# Side-chain replacements in a minibinder for an LprI domain protein

The target, a lysozyme inhibitor LprI N-terminal domain-containing protein from Burkholderiales: MFRHLVIVTCAALLGHTAAAQSEAASAPPNPFFLEAADCAAAFEARVIERKAQPRSEARNQAILHDTELGFVYIGVAYRRGLRNPAADEMLKAAEKRWSQLSKRDQAKRLASCVTQAEQLMEDVSGLERFIVKNRASARVDRLLEKEAQATQAKP

The starting design, a 93-residue minibinder: MKKNKEAKEFFKKVLKSHGIDVEEFKEIFKKGISSVKFTEEKREELEKLFDEYRAKIDPEKHKILDDIFYLFMWLLEVEFSEDSKFYDILEKK

Predicted structure:
């Protein structure tokens, strides 16, 4: 974390647009980044589970919805200054924390994550919402295309 | 897929609807992008170019400019890899 004063560039841009809200985007990491990482890991895990279900339009829409909710967290975290390699490191740590939860605690986190991510999706600008949904749709299209190709390769 | 084309057209529409010259905005990325992987140095270069451009634009447009720029940067950092072709998003040709 010592050299993360370079994040000043992102904070400077945010500072220009949020001068009246110059509350502490402080030197310590914003706990929002931890939340975003934990929820992104939870949504990724649920997408993996849903991919294993029998193929259906309902399953595909559930995958799309979970991907959209994961991406709104990732997009908002990026706008707030979370960058690679720190972003990848935080996600890997969150995946480990997720794997250490009981099934009951995983379900509780997912329920909380869904509520919070749906609120984020409503709160972001129409511009950000469109792009988040567009990128989620592109990712899911690729997943489904690969799935279809794998089926064709198994005569 | 066609999703990159949808995003490109959406950005153009938003820029135009706020009276922002699409070709001038795109010059930030044309000057800063050389089809090389997205690095911290490239991010800083693009942010510097954006700051210079932004300083010339009416302050009342700064919020939408900042929002659009950060979404482009997110797309560039997420989509731009050794295997991806970012140019289709920014290039009109």
């Amino acid at each position: 974390m010592f050299r993360h004063l370079v994040i000043v560039t992102c904070a400077a841009l945010l500072g220009h647009t949020a001068a009246a809200q110059s509350e502490a985007a402080s030197a310590p990491p914003n706990p929002f980044f931890l939340e975003a990482a934990d929820c992104a890991a939870a949504f990724e895990a649920r997408v993996i589970e849903r991919k294993a279900q029998p193929r259906s339009e309902a399953r595909n829409q559930a995958i799309l919805h979970d991907t959209e909710l994961g991406f709104v967290y990732i997009g908002v975290a990026y706008r707030r200054g979370l960058r690679n390699p720190a972003a990848d490191e935080m996600l890997k740590a969150a995946e480990k924390r997720w794997s250490q939860l009981s099934k009951r605690d995983q379900a509780k986190r997912l329920a909380s994550c869904v509520t919070q991510a749906e609120q984020l999706m409503e709160d972001v600008s129409g511009l950000e919402r469109f792009i988040v949904k567009n990128r989620a749709s592109a990712r899911v299209d690729r997943l489904l295309e690969k799935e279809a190709q794998a089926t064709q390769a198994k005569p | 897929m066609k999703k990159n084309k949808e995003a490109k057209e959406f950005f153009k529409k938003v820029l135009k609807s706020h009276g922002i010259d699409v070709e001038e905005f795109k010059e930030i990325f044309k000057k800063g992008i050389s089809s090389v992987k997205f690095t911290e140095e490239k991010r800083e270069e693009l942010e510097k170019l954006f700051d210079e451009y932004r300083a010339k634009i009416d302050p009342e447009k700064h919020k939408i400019l900042d929002d659009i720029f950060y979404l482009f940067m997110w797309l560039l950092e997420v989509e731009f890899s050794e295997d991806s072709k970012f140019y289709d998003i920014l290039e009109k040709k």

The site is mostly helical. Binder helices 1 and 4 meet a hydrophobic patch formed by target Leu127, Phe130 and Ile131, while helix 4 also reaches target Tyr78 and Arg135. All structures here are models, and every effect on binding is predicted from them rather than measured. Each mutant is built on the incumbent, the best design so far, and compared with it.

## Helix 4 and the hydrophobic patch

The first mutant has glutamate in place of Ile68 and aspartate in place of Glu77, both in helix 4. Predicted affinity decreases. Glu68 lies against target Leu127, which isoleucine only grazed, and a charge may be unwelcome on that nonpolar surface. The shorter Asp77 still packs against target Tyr78 and hydrogen-bonds to it.

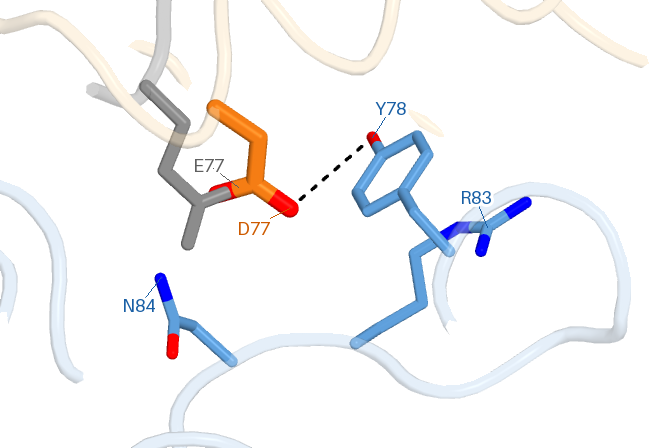
Aspartate in place of binder Glu77 near target Tyr78, Arg83 and Asn84, with the old side chain gray, the new one orange and target residues blue. In every panel, a dashed line is a polar contact in that particular model; the description keeps to bonds found in a majority of the models.

Asparagine in place of Met1, at the N-terminus, comes with leucine in place of Asp67 in helix 4. The pair is predicted to stabilize the complex, and this mutant becomes the incumbent. Position 1 makes no lasting contact either way. Asp67 only brushed target Leu127, whereas leucine packs against both it and Glu128, plausibly a better match for the patch. The binder also shifts, bringing its Tyr70 against target Gly75, Tyr78 and Arg79.

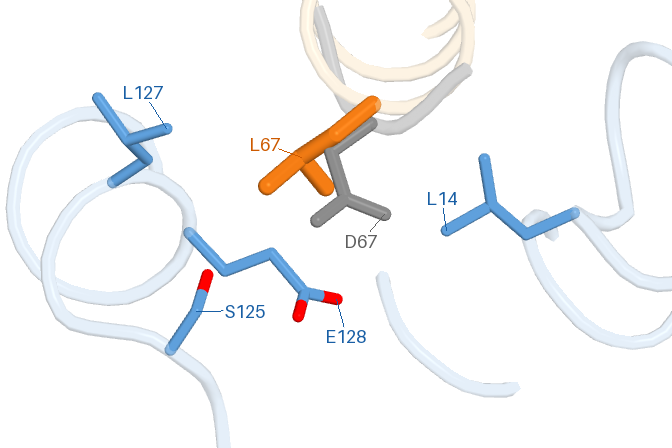
Leucine in place of binder Asp67, with target Leu127 and Glu128.

With isoleucine in place of Phe10 in helix 1 and serine in place of Leu71 in helix 4, predicted binding is greatly reduced. Ile10 keeps target Phe130 but loses Leu127 and Ile131. Ser71 keeps target Ile131 but loses Leu127 and Glu128. The binder moves, and the smaller side chains probably leave the patch poorly covered.

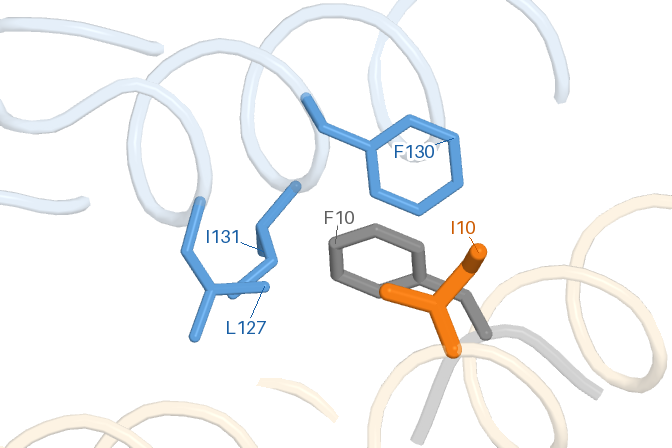
Isoleucine in place of binder Phe10, with target Leu127, Phe130 and Ile131.

## Helices 1 and 3 and the flanks of the patch

Helix 3 receives leucine in place of Glu44 and glutamate in place of Arg54. This mutant is predicted to bind worse. Neither position holds a steady contact before or after, and although the binder repositions, the contacts offer no clear explanation.

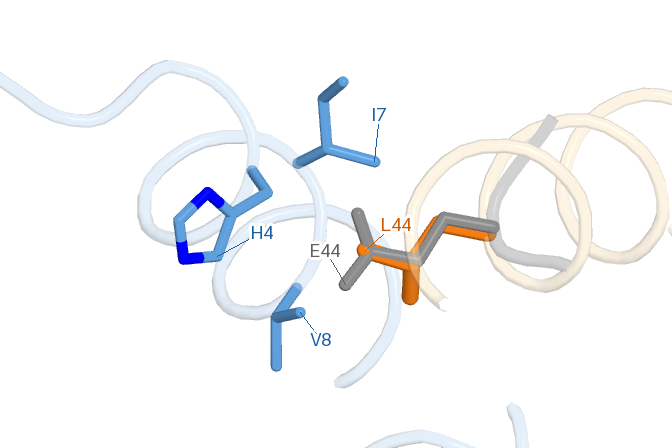
Leucine in place of binder Glu44, with target His4, Ile7 and Val8.

Threonine in place of Lys3 in helix 1, together with phenylalanine in place of Met73 in helix 4, is predicted to be very damaging. Thr3 retains backbone hydrogen bonds to target Asn134 and Arg135, but loses the hydrogen bond to Ser137 and the salt bridge to Asp141. Phe73 abandons methionine's packing against target Tyr78, and binder Glu77 loses its hydrogen bond to that tyrosine. Either replacement could be responsible.

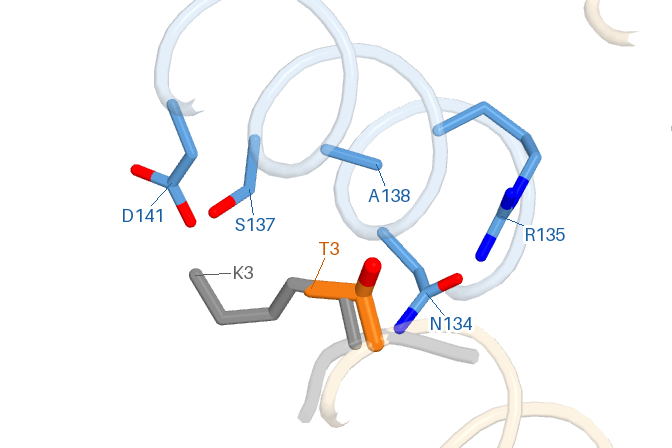
Threonine in place of binder Lys3, with target Asn134, Arg135, Ser137 and Asp141.

Next come aspartate in place of Glu6 in helix 1 and tyrosine in place of Leu71. Predicted affinity decreases sharply. Asp6 loses a faint contact with target Phe130 and Asn134. In a shifted complex, Tyr71 lies against target Ile131 and Arg135, away from Leu127 and Glu128. Serine lost those same two partners, suggesting that leucine's shape suits this spot.

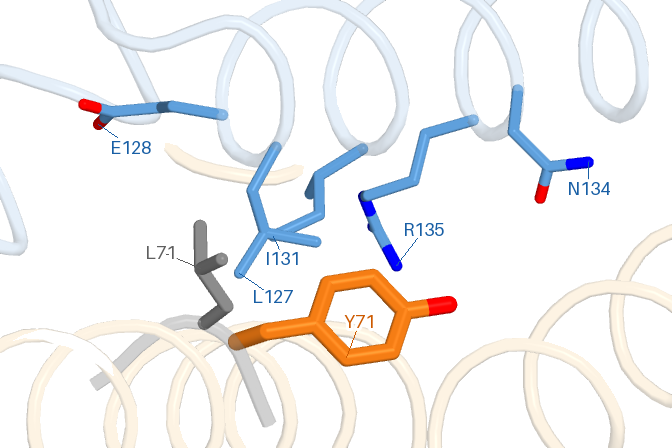
Tyrosine in place of binder Leu71, with target Leu127, Glu128, Ile131 and Arg135.

Proline in place of Glu6 and tyrosine in place of Leu67 are predicted to destabilize the complex severely. The binder cannot be placed reliably, so the new contacts are unknown. Proline may disrupt helix 1, or tyrosine may be too bulky where leucine met target Leu127 and Glu128.

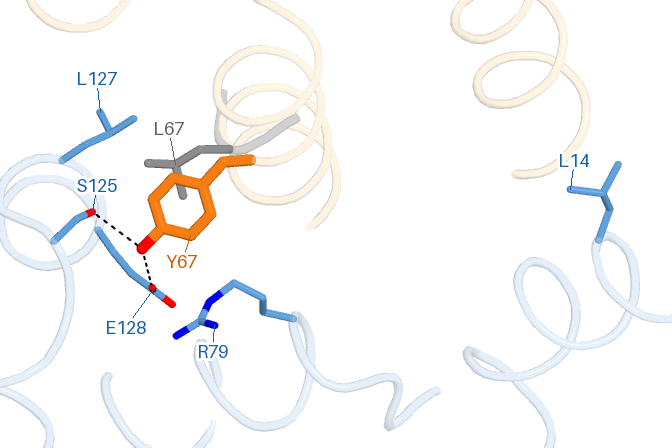
Tyrosine in place of binder Leu67, with target Leu127 and Glu128.

## Around target Arg135

Another mutant carries leucine in place of Lys3 and glutamine in place of Glu79, in helix 4. It is predicted to bind far worse. Leu3 offers only packing, against target Asn134, Arg135 and Ala138, where lysine made polar contacts. Glu79 formed salt bridges with target Arg135 and Arg142, but neutral glutamine holds no steady contact, so lost charge pairing is a plausible cause.

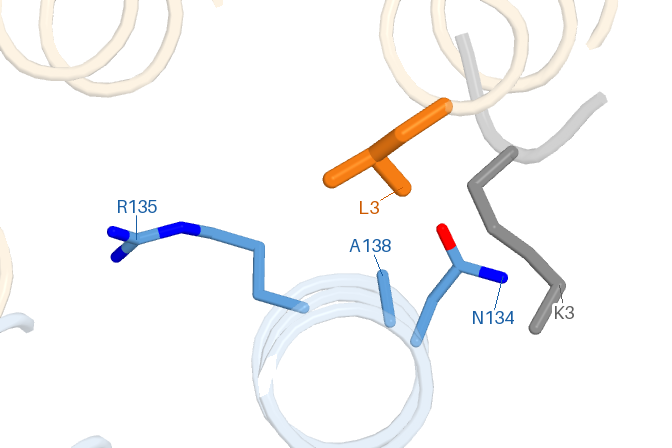
Leucine in place of binder Lys3, with target Asn134, Arg135 and Ala138, and the old binder overlaid on the new pose.

Serine in place of Arg54 and tryptophan in place of Val78, in helix 4, greatly reduce predicted binding. Position 54 stays off the interface. Trp78 keeps valine's packing against target Phe71 and spreads onto Arg135 and Arg139, but loses the backbone hydrogen bond to Arg139. Binder Trp74 and Glu79 stop packing against target Arg135, so the large ring may crowd its neighbours.

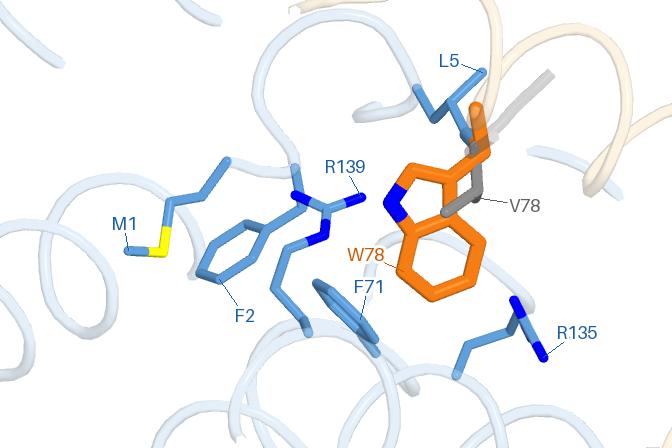
Tryptophan in place of binder Val78, with target Phe71, Arg135 and Arg139.

When methionine in place of Phe50, in helix 3, accompanies serine in place of Glu79, predicted affinity decreases. Neither residue at position 50 engages the target. Ser79 hydrogen-bonds to target Arg135, probably a poor substitute for glutamate's salt bridges.

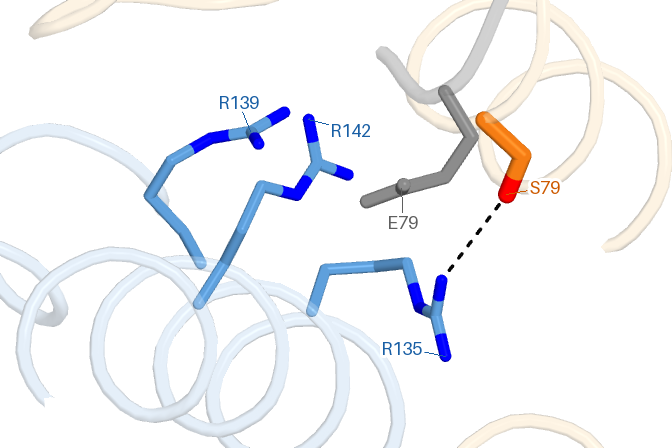
Serine in place of binder Glu79, with target Arg135, Arg139 and Arg142.

## Around target Tyr78

Threonine in place of Val14 in helix 1 is combined with phenylalanine in place of Trp74 in helix 4. Predicted binding is improved, making this mutant the incumbent. Thr14 packs against target Leu127 as valine did. Phe74 keeps target Ile74, Gly75 and Tyr78 while giving up Phe71, Ile131, Val132 and Arg135. The smaller ring may fit more comfortably, but the contacts do not explain the gain, and neither replacement is tested alone.

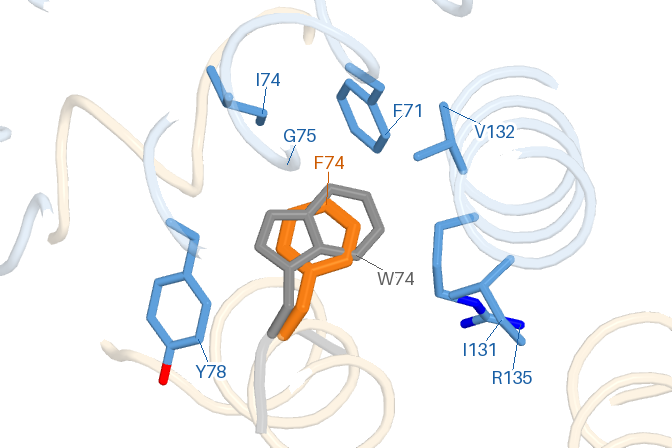
Phenylalanine in place of binder Trp74, with target Phe71, Ile74, Gly75, Tyr78 and Ile131.

Tyrosine in place of Lys3, paired with aspartate in place of Glu77, is predicted to be highly damaging. Tyr3 keeps the backbone hydrogen bonds and packs against target Ser137, Ala138 and Asp141, but loses lysine's side-chain hydrogen bond and salt bridge. Asp77 again preserves the contacts with target Tyr78, leaving the size of the loss hard to explain.

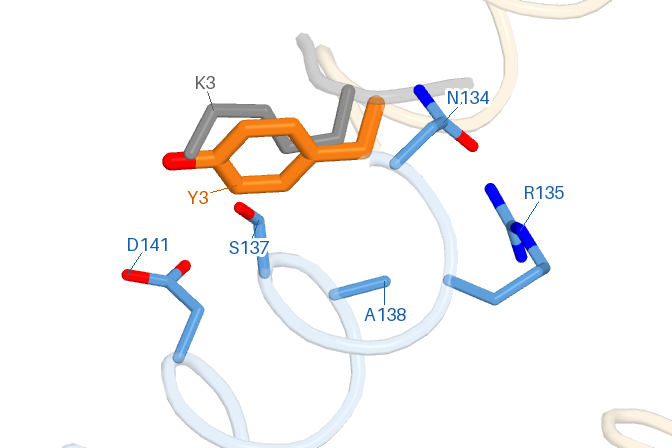
Tyrosine in place of binder Lys3, with target Ser137, Ala138 and Asp141.

## The C-terminal loop and the charged rim

The binder's C-terminal loop takes proline in place of Ile89 and lysine in place of Leu90. The result is predicted to bind worse. Ile89 packed against target Ala40, Glu44, Ile74 and Leu91, and Leu90 against target Glu44, Val47, Thr67 and Phe71. Pro89 meets only target Arg139, which Lys90 merely skims. A rigid proline and a charged lysine seem ill suited to this largely nonpolar surface.

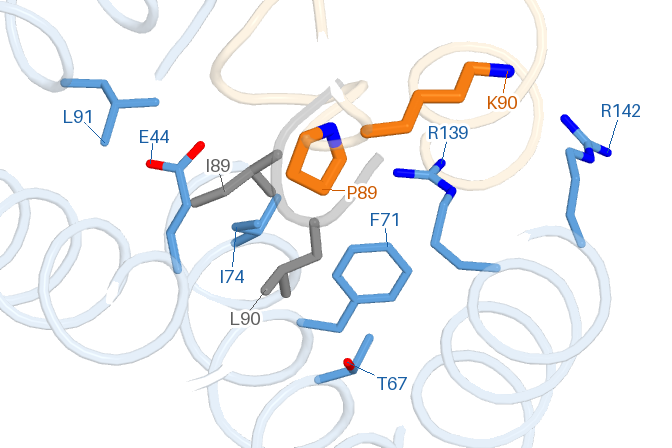
Proline and lysine in place of binder Ile89 and Leu90, with target Glu44, Phe71, Ile74, Leu91 and Arg139.

Tyrosine in place of Lys3 returns, now with methionine in place of Glu91 in the loop. Predicted binding is essentially unchanged, and the incumbent stays. Tyr3 behaves as before, while Met91 loses glutamate's salt bridge to target Lys51 and its contacts with Arg139 and Leu143. New contacts, including a salt bridge from binder Glu47 to target Arg83, may compensate. Tyr3 can apparently be tolerated, which casts suspicion on Asp77 in the earlier pairing.

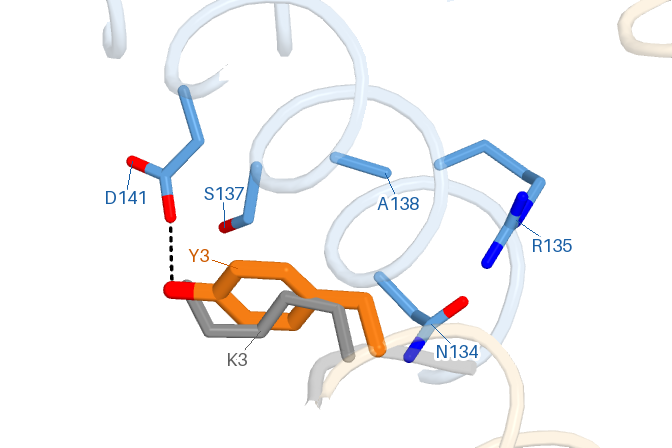
Tyrosine in place of binder Lys3, with target Asn134, Arg135 and Asp141.

Leucine in place of Glu40 in helix 3 and isoleucine in place of Glu79 are predicted to destabilize the complex. Leu40 loses a marginal contact with target Asn84 and Pro85. Ile79 packs against target Arg135 but, like glutamine and serine, cannot supply the salt bridges that probably help here.

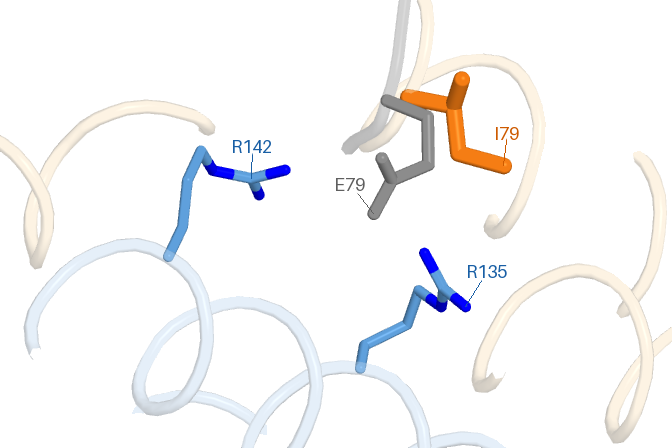
Isoleucine in place of binder Glu79, with target Arg135 and Arg142.

## What the target wants from a binder

The best design carries Asn1, Thr14, Leu67 and Phe74. It is predicted to bind far better than the start, with a confidently modelled interface.

Its sequence: NKKNKEAKEFFKKTLKSHGIDVEEFKEIFKKGISSVKFTEEKREELEKLFDEYRAKIDPEKHKILDLIFYLFMFLLEVEFSEDSKFYDILEKK

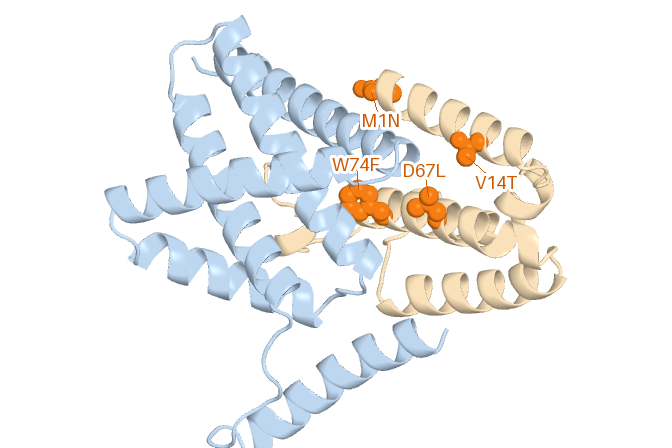
The final complex, with the target pale blue, the binder pale orange and side chains that differ from the start as orange spheres.

Because replacements come in pairs, each preference is an inference. The predictions favor covering the target's Leu127 patch with binder Phe10, Leu67 and Leu71, with threonine acceptable at 14. Against target Tyr78, they favor binder Phe74, flanked by Tyr70, Met73 and the full-length Glu77. Binder position 79 appears to need a negative charge facing target Arg135 and Arg142, beside a compact Val78. In the binder's loop, hydrophobic Ile89 and Leu90 are preferred. Lys3 suits target Asp141, although its salt bridge seems dispensable in some contexts.

The predictions argue against serine or tyrosine at binder position 71, bulk at 78, aspartate at 77, neutral residues at 79, and proline at 6 or 89. Even replacements away from the interface can reduce predicted affinity, and more contacts do not necessarily make a better design.